The target is a bacterial protein annotated as containing the C-terminal domain of the 2-oxoglutarate dehydrogenase E1 component (KDG). The sequence used here may be just one domain of it.

Target sequence: MAPKSLLRKEAVFSPARALAEGRWQPVLPDTDADPAAVTRLVLCSGKFYYDLVESEHRTKHPETAVARVEQLYPLPVRELRAVVESYPNLTQIVWAQEEPKNSGAWEYIGWRLRKLVEGKIPVDYVGRRRSGSAAEGSKNAHIKNQSLIVDYAFGWQFGK

The site is an exposed strand with its flanking loops and nearby helices. The binder, a 63-residue miniprotein, meets it with a short strand set between two helices.

Starting binder: DEEEEEREIRRLKRESNELIDEILKAKGLDIYVEIGPANWSLSRIIDYYENLLEALEEVKAAQ

Here is the predicted structure of the unmutated complex.
């Protein structure tokens, strides 16, 4: 089933809970990654974060950090820049979403991310193709495409 | 000429993204990928583009 919400229980997963407990963070950094080892930063929002961090790729790819943007509007530019700059060997940023390009946050954040890094670091995108082409009756295709988005976020390359 | 080289890099970035989408469609994968190369040399984007052409040919040959 697609909704993997809260497969891992942590004390503060949501903005509302974090705000109530005084621990609000506009960007949730990756506390498990060794900053010096990271070359790829995956950014995401919402519950798709759990698909990424609970993937088998998580332990297989120590070069990939996963951070969640909790606050999209107004964009937390200072906090995003701090996360990006915390990785001295970073060579790539990937925005990953489960929504089609025009139905998720990429339409808002994509240009802003590229501007934030001033063209110094590639900012790549992965998500579902424009909605409506994958019929409801193709649940296997939905599951496969969800998994493929995660694969791309962790560095899968075409035809390889 | 630096201006012409930058224009060619921009063209190859756009064409690479079109090839990526064509490969994914040919494989029947309902996802979209877009690269945003930064500070890539002309030779690097040419190599990337040529690798995509080869990948597309492999996908078509497998059908």
């Amino acid at each position: 089933m697609a909704p993997k919400s809260l497969l891992r229980k942590e004390a503060v997963f949501s903005p509302a809970r974090a705000l109530a407990e005084g621990r609000w963070q506009p960007v949730l950094p990756d506390t498990d990654a060794d900053p010096a080892a990271v070359t790829r930063l995956v950014l995401c929002s919402g519950k798709f974060y759990y698909d990424l961090v609970e993937s088998e790729h998580r332990t297989k790819h120590p070069e990939t950090a996963v951070a969640r943007v909790e606050q999209l509007y107004p964009l937390p530019v200072r906090e995003l820049r701090a996360v990006v700059e915390s990785y001295p060997n970073l060579t790539q940023i990937v925005w990953a979403q489960e929504e089609p390009k025009n139905s998720g946050a990429w339409e808002y954040i994509g240009w802003r991310l590229r501007k934030l890094v001033e063209g110094k670091i590639p900012v790549d995108y992965v998500g579902r193709r424009r909605s409506g082409s994958a019929a409801e009756g193709s649940k296997n295709a939905h599951i496969k495409n969800q998994s493929l988005i995660v694969d791309y976020a962790f560095g899968w390359q075409f035809g390889k | 000429d630096e201006e012409e080289e930058e224009r060619e890099i921009r063209r190859l970035k756009r064409e690479s993204n079109e090839l990526i989408d064509e490969i994914l469609k040919a494989k029947g994968l309902d996802i979209y990928v877009e690269i945003g190369p930064a500070n890539w040399s002309l030779s690097r984007i040419i190599d990337y583009y040529e690798n995509l052409l080869e990948a597309l040919e492999e996908v078509k040959a497998a059908q």

All structures and outcomes here come from model predictions, and none has been measured in an experiment. Residues numbered up to 63 are the binder's, and higher numbers are the target's.

At the start, binder Y32 and E34 pair their backbones with target G127 and Y125, and E34 forms salt bridges with K101 and R114. Binder I31 and V33 lie against a largely hydrophobic patch that includes L148 and Y152, while D21, K25 and D30 gather around target R129.

A38E, in the loop after the binder strand, is predicted to be damaging. Alanine rests against the target loop from G119 to P122. Glutamate gains a salt bridge to R114 but keeps only G119 of that packing, and binder G36 loses its backbone pairing with V123. The new charge pair probably fails to repay the disturbed fit, so the starting design stays.

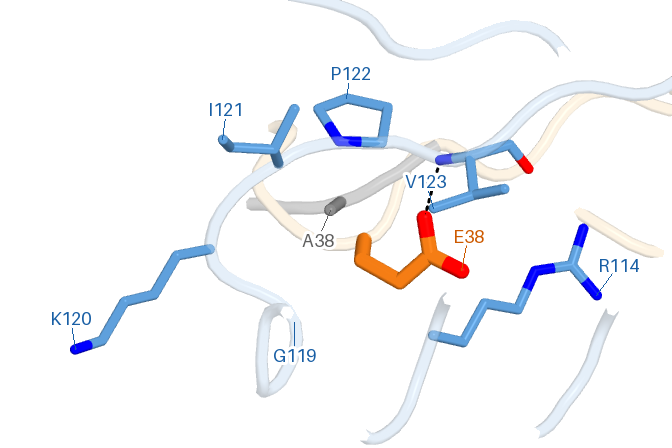
A38E beside target R114 and G119 to V123, with the old side chain gray, the new one orange and target residues blue. Dashes in these pictures mark polar contacts in a single prediction; the discussion ignores those that don't recur across predictions.

E34P, in the binder strand, makes the modelled interaction much weaker. Glutamate bridges to K101 and R114 and pairs with the Y125 backbone, whereas the proline design cannot be placed reliably. Proline has neither a charge nor a backbone NH, and either lack could matter.

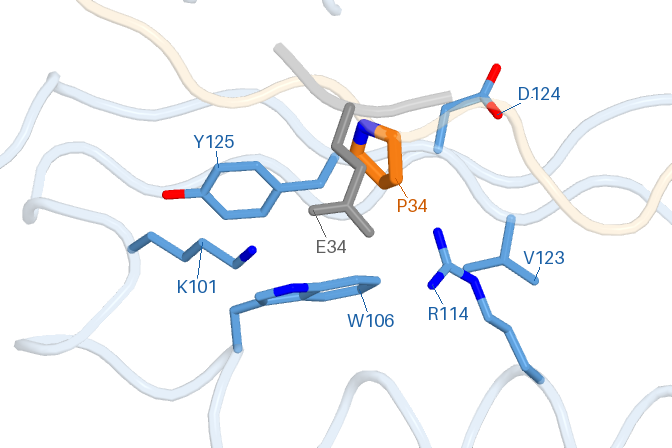
E34P laid onto the earlier design's pose, near target K101, R114 and Y125.

E34L is predicted to be severely damaging. This design also has no dependable pose from which to read contacts. Leucine can still form strand hydrogen bonds, so the result suggests that the glutamate side chain itself matters beside the positive K101 and R114. E34 stays.

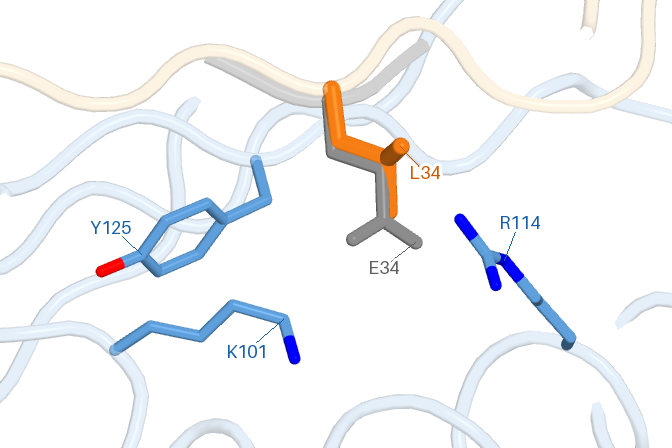
E34L with target K101, R114 and Y125.

D30G, in the loop before the binder strand, is predicted to be advantageous. Glycine gives up the aspartate's salt bridge to R129, keeps the backbone pairing with that residue, and adds a hydrogen bond from its own backbone to N145. Its conformational freedom may let the loop settle more closely against the target. This becomes the best design so far.

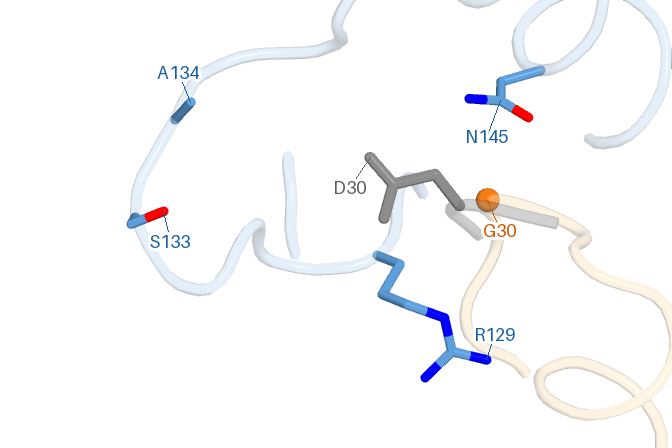
D30G with target R129, S133, A134 and N145.

With K25I+I35V+P37V+N39G added, the modelled interaction gets stronger. In the first helix, isoleucine keeps the lysine's packing against R129 without placing a positive charge beside it. In the loop after the strand, position 35 still lies against D124, position 37 still grazes P122, and G39 lacks the hydrogen bond that N39 makes to the K120 backbone in the D30G design. Binder V33 gains contact with F158, while E34 loses its bridge to R114 and L29 its hydrogen bond to R129. Relief of charge repulsion is a plausible cause, but no edit is tested alone. All four are carried forward in the best design so far.

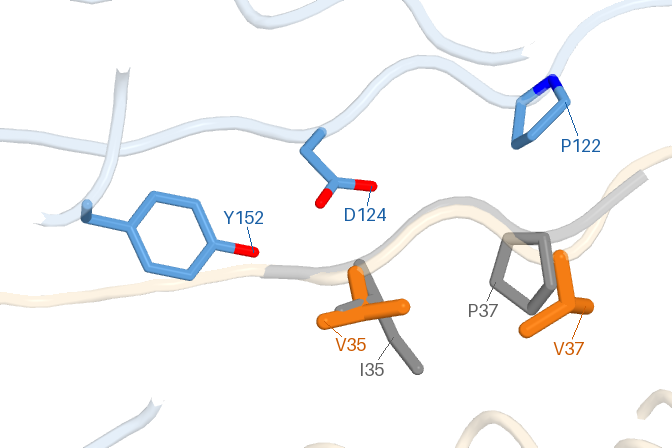
I35V and P37V with target P122, D124 and Y152.

I20V+K27E+Y32L+A38Q weakens the modelled interaction. V20 still touches F158, and L32 keeps the tyrosine's partners. In the first helix, E27 loses the lysine's hydrogen bond to the F158 backbone. Q38 adds one to the V123 backbone, but binder V35 comes away from D124. The lost contacts or the smaller side chains at 20 and 32 could be responsible, and the set is dropped.

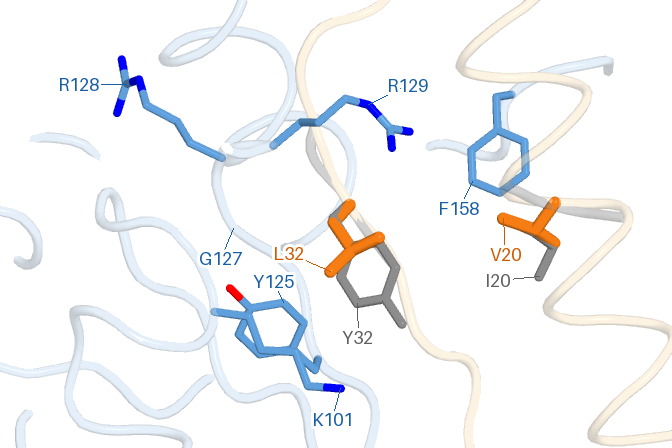
Y32L and I20V with target K101, Y125, G127 and F158.

A26L, in the first helix, is predicted to be highly damaging. Alanine has no steady contact with the target, and the leucine design has no reliable placement. Extra bulk might disturb the binder's own fold, but the contacts do not explain the result.

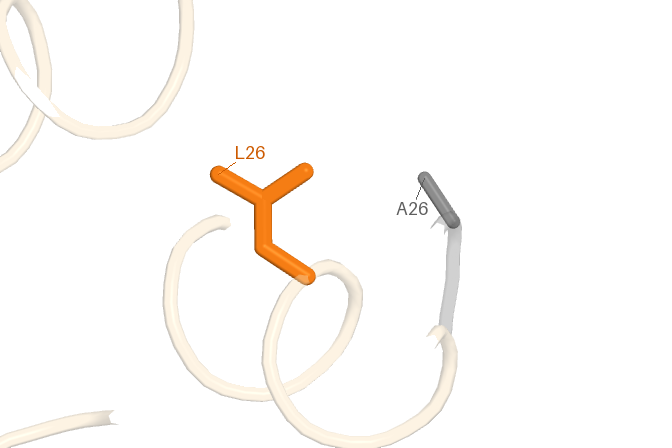
A26L laid onto the earlier design's pose, with no target residue near enough to draw.

With G30E+E34M+G36W+A55Y, the modelled interaction gets far weaker. E30 keeps the glycine's backbone hydrogen bonds but brings a negative charge close to target E136. M34 rests against D124 and Y125, losing the K101 salt bridge and the Y125 backbone pairing. W36 trades a hydrogen bond to D124 for contacts with Q92 and Q157, and Y55, in the second helix, lies along F158 to K160. The added packing seems not to make up for a loosened strand and a charge clash, though the edits cannot be separated. None is kept.

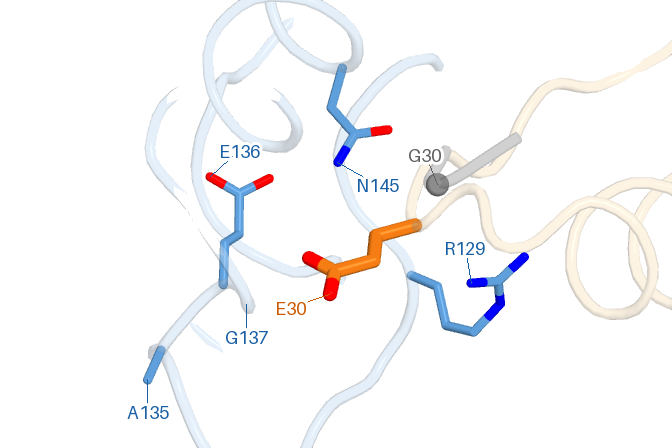
G30E with target R129, E136 and N145.

E58K, in the second helix, is predicted to be tolerated. The glutamate's salt bridge to K160 disappears, and lysine finds no steady partner. A bridge to the target's last residue, probably exposed and mobile, appears to be worth little. With no gain, the edit is not carried forward.

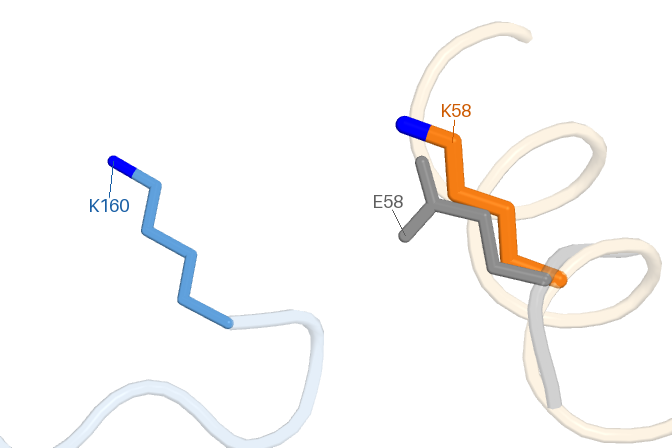
E58K with target K160.

D1S leaves the modelled interaction essentially unchanged. At the binder's N-terminus, neither aspartate nor serine makes lasting contact with the target, and D1 stays.

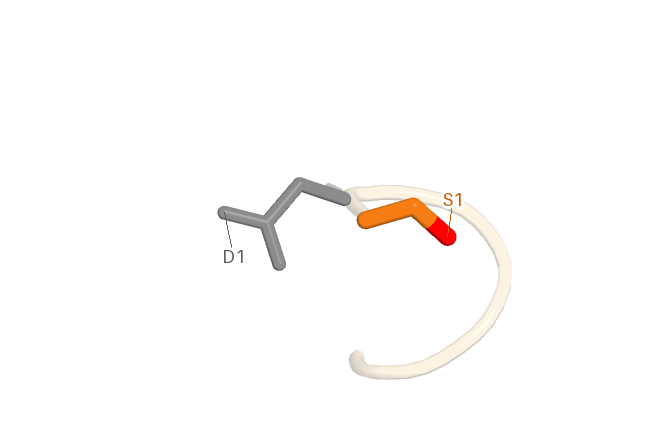
D1S, with no target residue close enough to show.

D47R is predicted to be tolerated. It reverses a charge on the second helix, but neither side chain engages the target, which probably explains the indifference. The best design so far stands.

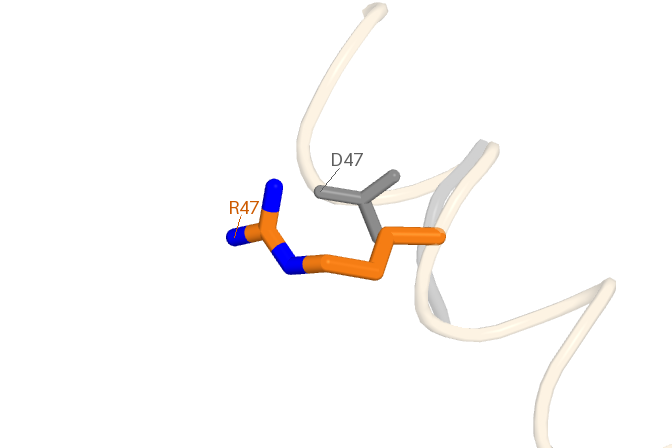
D47R, with no target residue within drawing range.

After L29A, in the loop before the strand, the modelled interaction holds about level. Leucine lies against L148 and W156, whereas alanine only brushes R129, N145 and L148. Binder I31 picks up contact with I149, which may offset the lost hydrophobic surface. L29 is retained.

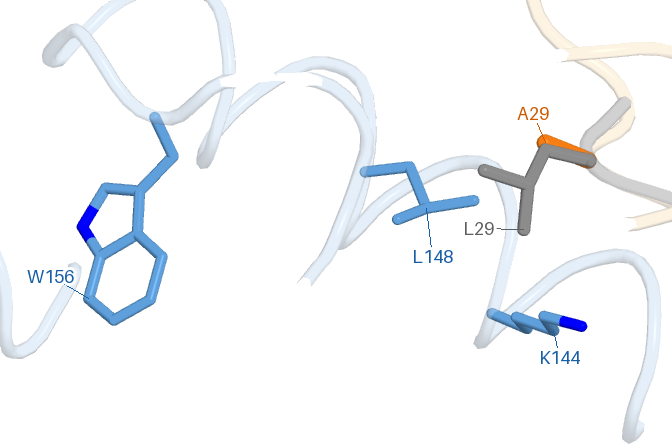
L29A with target K144, L148 and W156.

E50N makes no appreciable difference to the modelled interaction. This second-helix position has no steady target partner as either an acid or a neutral amide, and the edit is set aside.

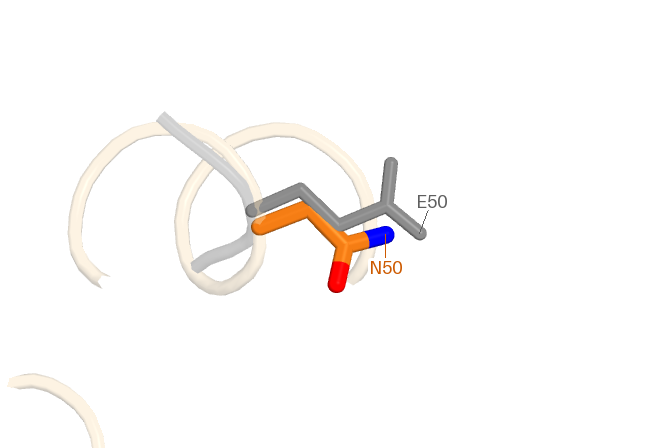
E50N, with no target residue nearby to draw.

I25E+L29I+V33T+E34D is predicted to be severely damaging. E25 hardly reaches R129, so the isoleucine's packing is lost with no salt bridge in return. I29 keeps L148 but loses W156, and T33 keeps V126 and Y152 but loses F158. The shorter D34 still pairs with Y125, yet bridges to R114 instead of K101. Binder I31 also loses its hydrogen bond to R129, and V35 its contact with D124. These losses may add up, and no single edit can be blamed.

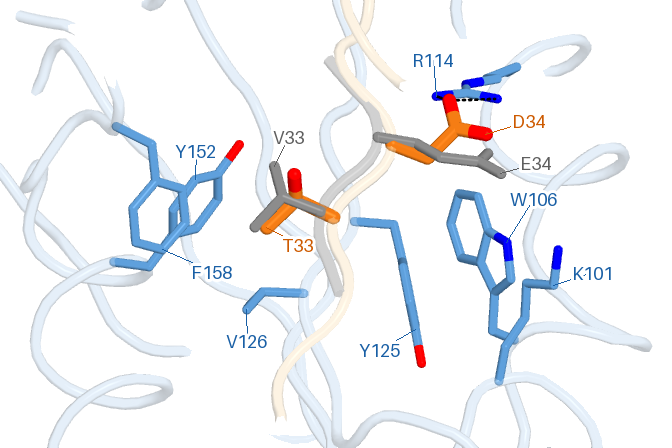
E34D and V33T with target K101, R114, Y125, V126, Y152 and F158.

W40K, in the loop after the strand, is predicted to be tolerated. Tryptophan and lysine each just graze P122, so the large aromatic ring seems to contribute little to the interface. The edit is not adopted.

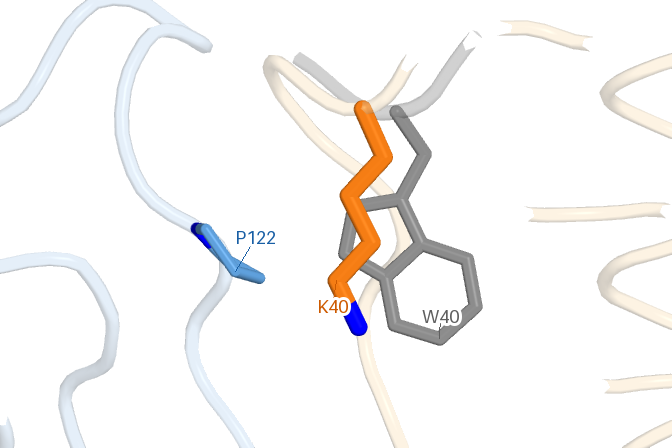
W40K with target P122.

With N51D, the modelled interaction stays much as it is. Neither residue at this second-helix position holds a target contact, so the added charge has no evident partner. N51 remains.

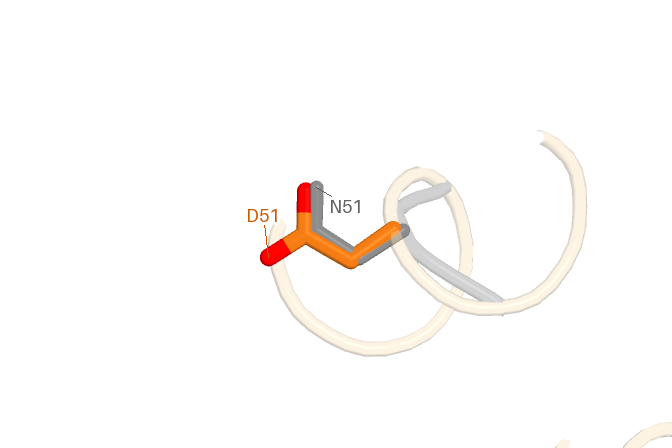
N51D, with no target residue close enough to appear.

G30D+V37P+G39D+L42P makes the modelled interaction much weaker. D30 regains the R129 salt bridge, but the backbone hydrogen bonds to R129 and N145 are gone. P37 loses a faint contact with P122, and D39 pairs its backbone with G119 as binder A38 comes off that residue. P42 has no steady target contact but may distort the second helix. The result fits the earlier preference for glycine at 30 without isolating it, and the set is dropped.

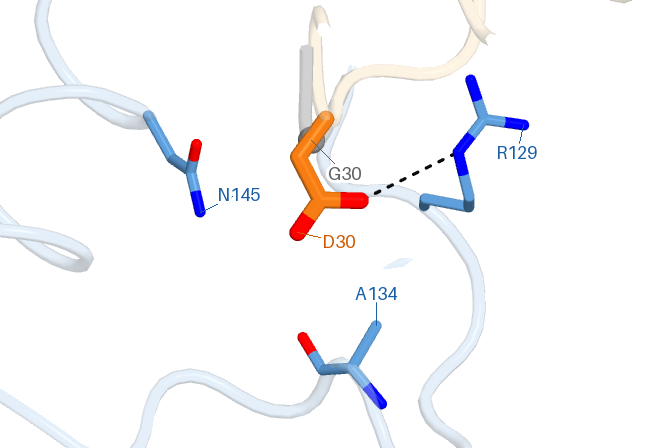
G30D with target R129, A134 and N145.

Y32F, in the strand, is predicted to be tolerated. Like tyrosine, phenylalanine lies against K101 and Y125 and pairs its backbone with G127. The hydroxyl appears dispensable, but removing it brings no gain, so Y32 stays.

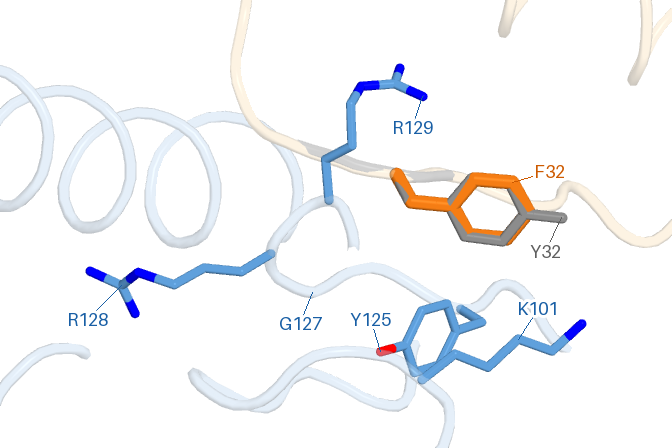
Y32F with target K101, Y125 and G127 to R129.

V33T on its own leaves the modelled interaction about the same and is not kept. Threonine, similar to valine in shape and well suited to a strand, retains V126 and Y152. It loses F158, which binder I23 now touches. This edit alone is therefore unlikely to explain the large loss with I25E+L29I+V33T+E34D.

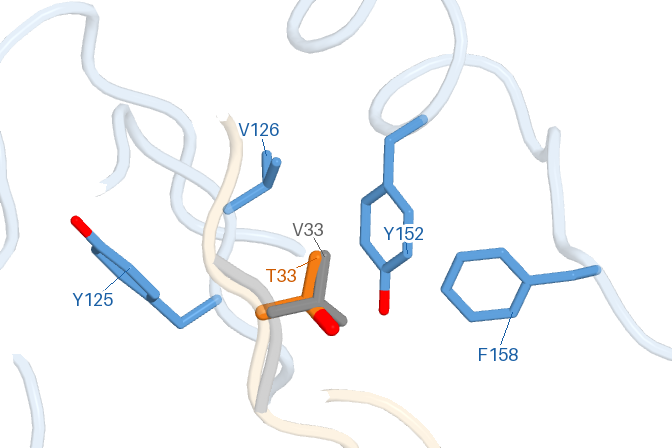
V33T with target Y125, V126, Y152 and F158.

The best design overall is the start plus K25I+D30G+I35V+P37V+N39G. Its modelled interaction is far stronger than the starting design's, and its interface is predicted with confidence.

Final binder: DEEEEEREIRRLKRESNELIDEILIAKGLGIYVEVGVAGWSLSRIIDYYENLLEALEEVKAAQ

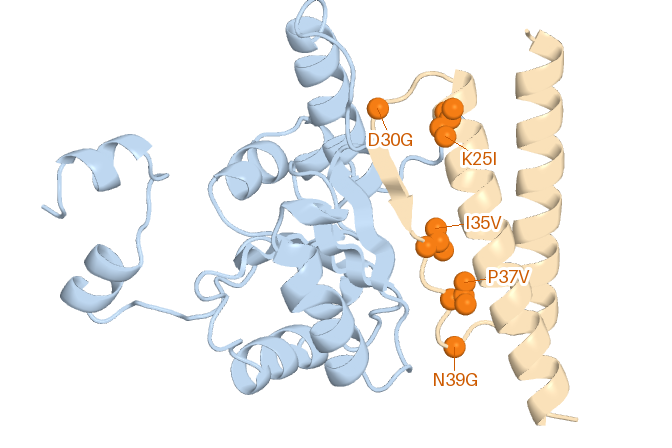
The final complex, with the target pale blue, the binder pale orange and side chains that differ from the start as orange spheres.

Against this target, the predictions favor a binder whose positions 30 to 34 pair their backbone with target R129, G127 and Y125. Glycine suits position 30, where backbone fit seems to count for more than a salt bridge. Position 34 does best as glutamate reaching K101: proline and leucine are each predicted to be very damaging, while methionine and aspartate appear only in combinations that fare much worse. Between them, the favored designs have hydrophobic I31 against L148, tyrosine or phenylalanine at 32 against K101 and Y125, and valine or threonine at 33 against V126 and Y152.

Around the strand, the best model sets acidic D21 and nonpolar I25 beside target R129, and hydrophobic I20 and L24 against F158. Support for I25, V35, V37 and G39 applies only to the group. Small residues at 36 and 38 appear to suit the target surface from G119 to D124, though only A38E tests this alone. The predictions argue against leucine at 26 and against giving up backbone pairing for a new salt bridge or more bulk, and they are largely indifferent to the single edits tried at 1, 29, 40, 47, 50, 51 and 58.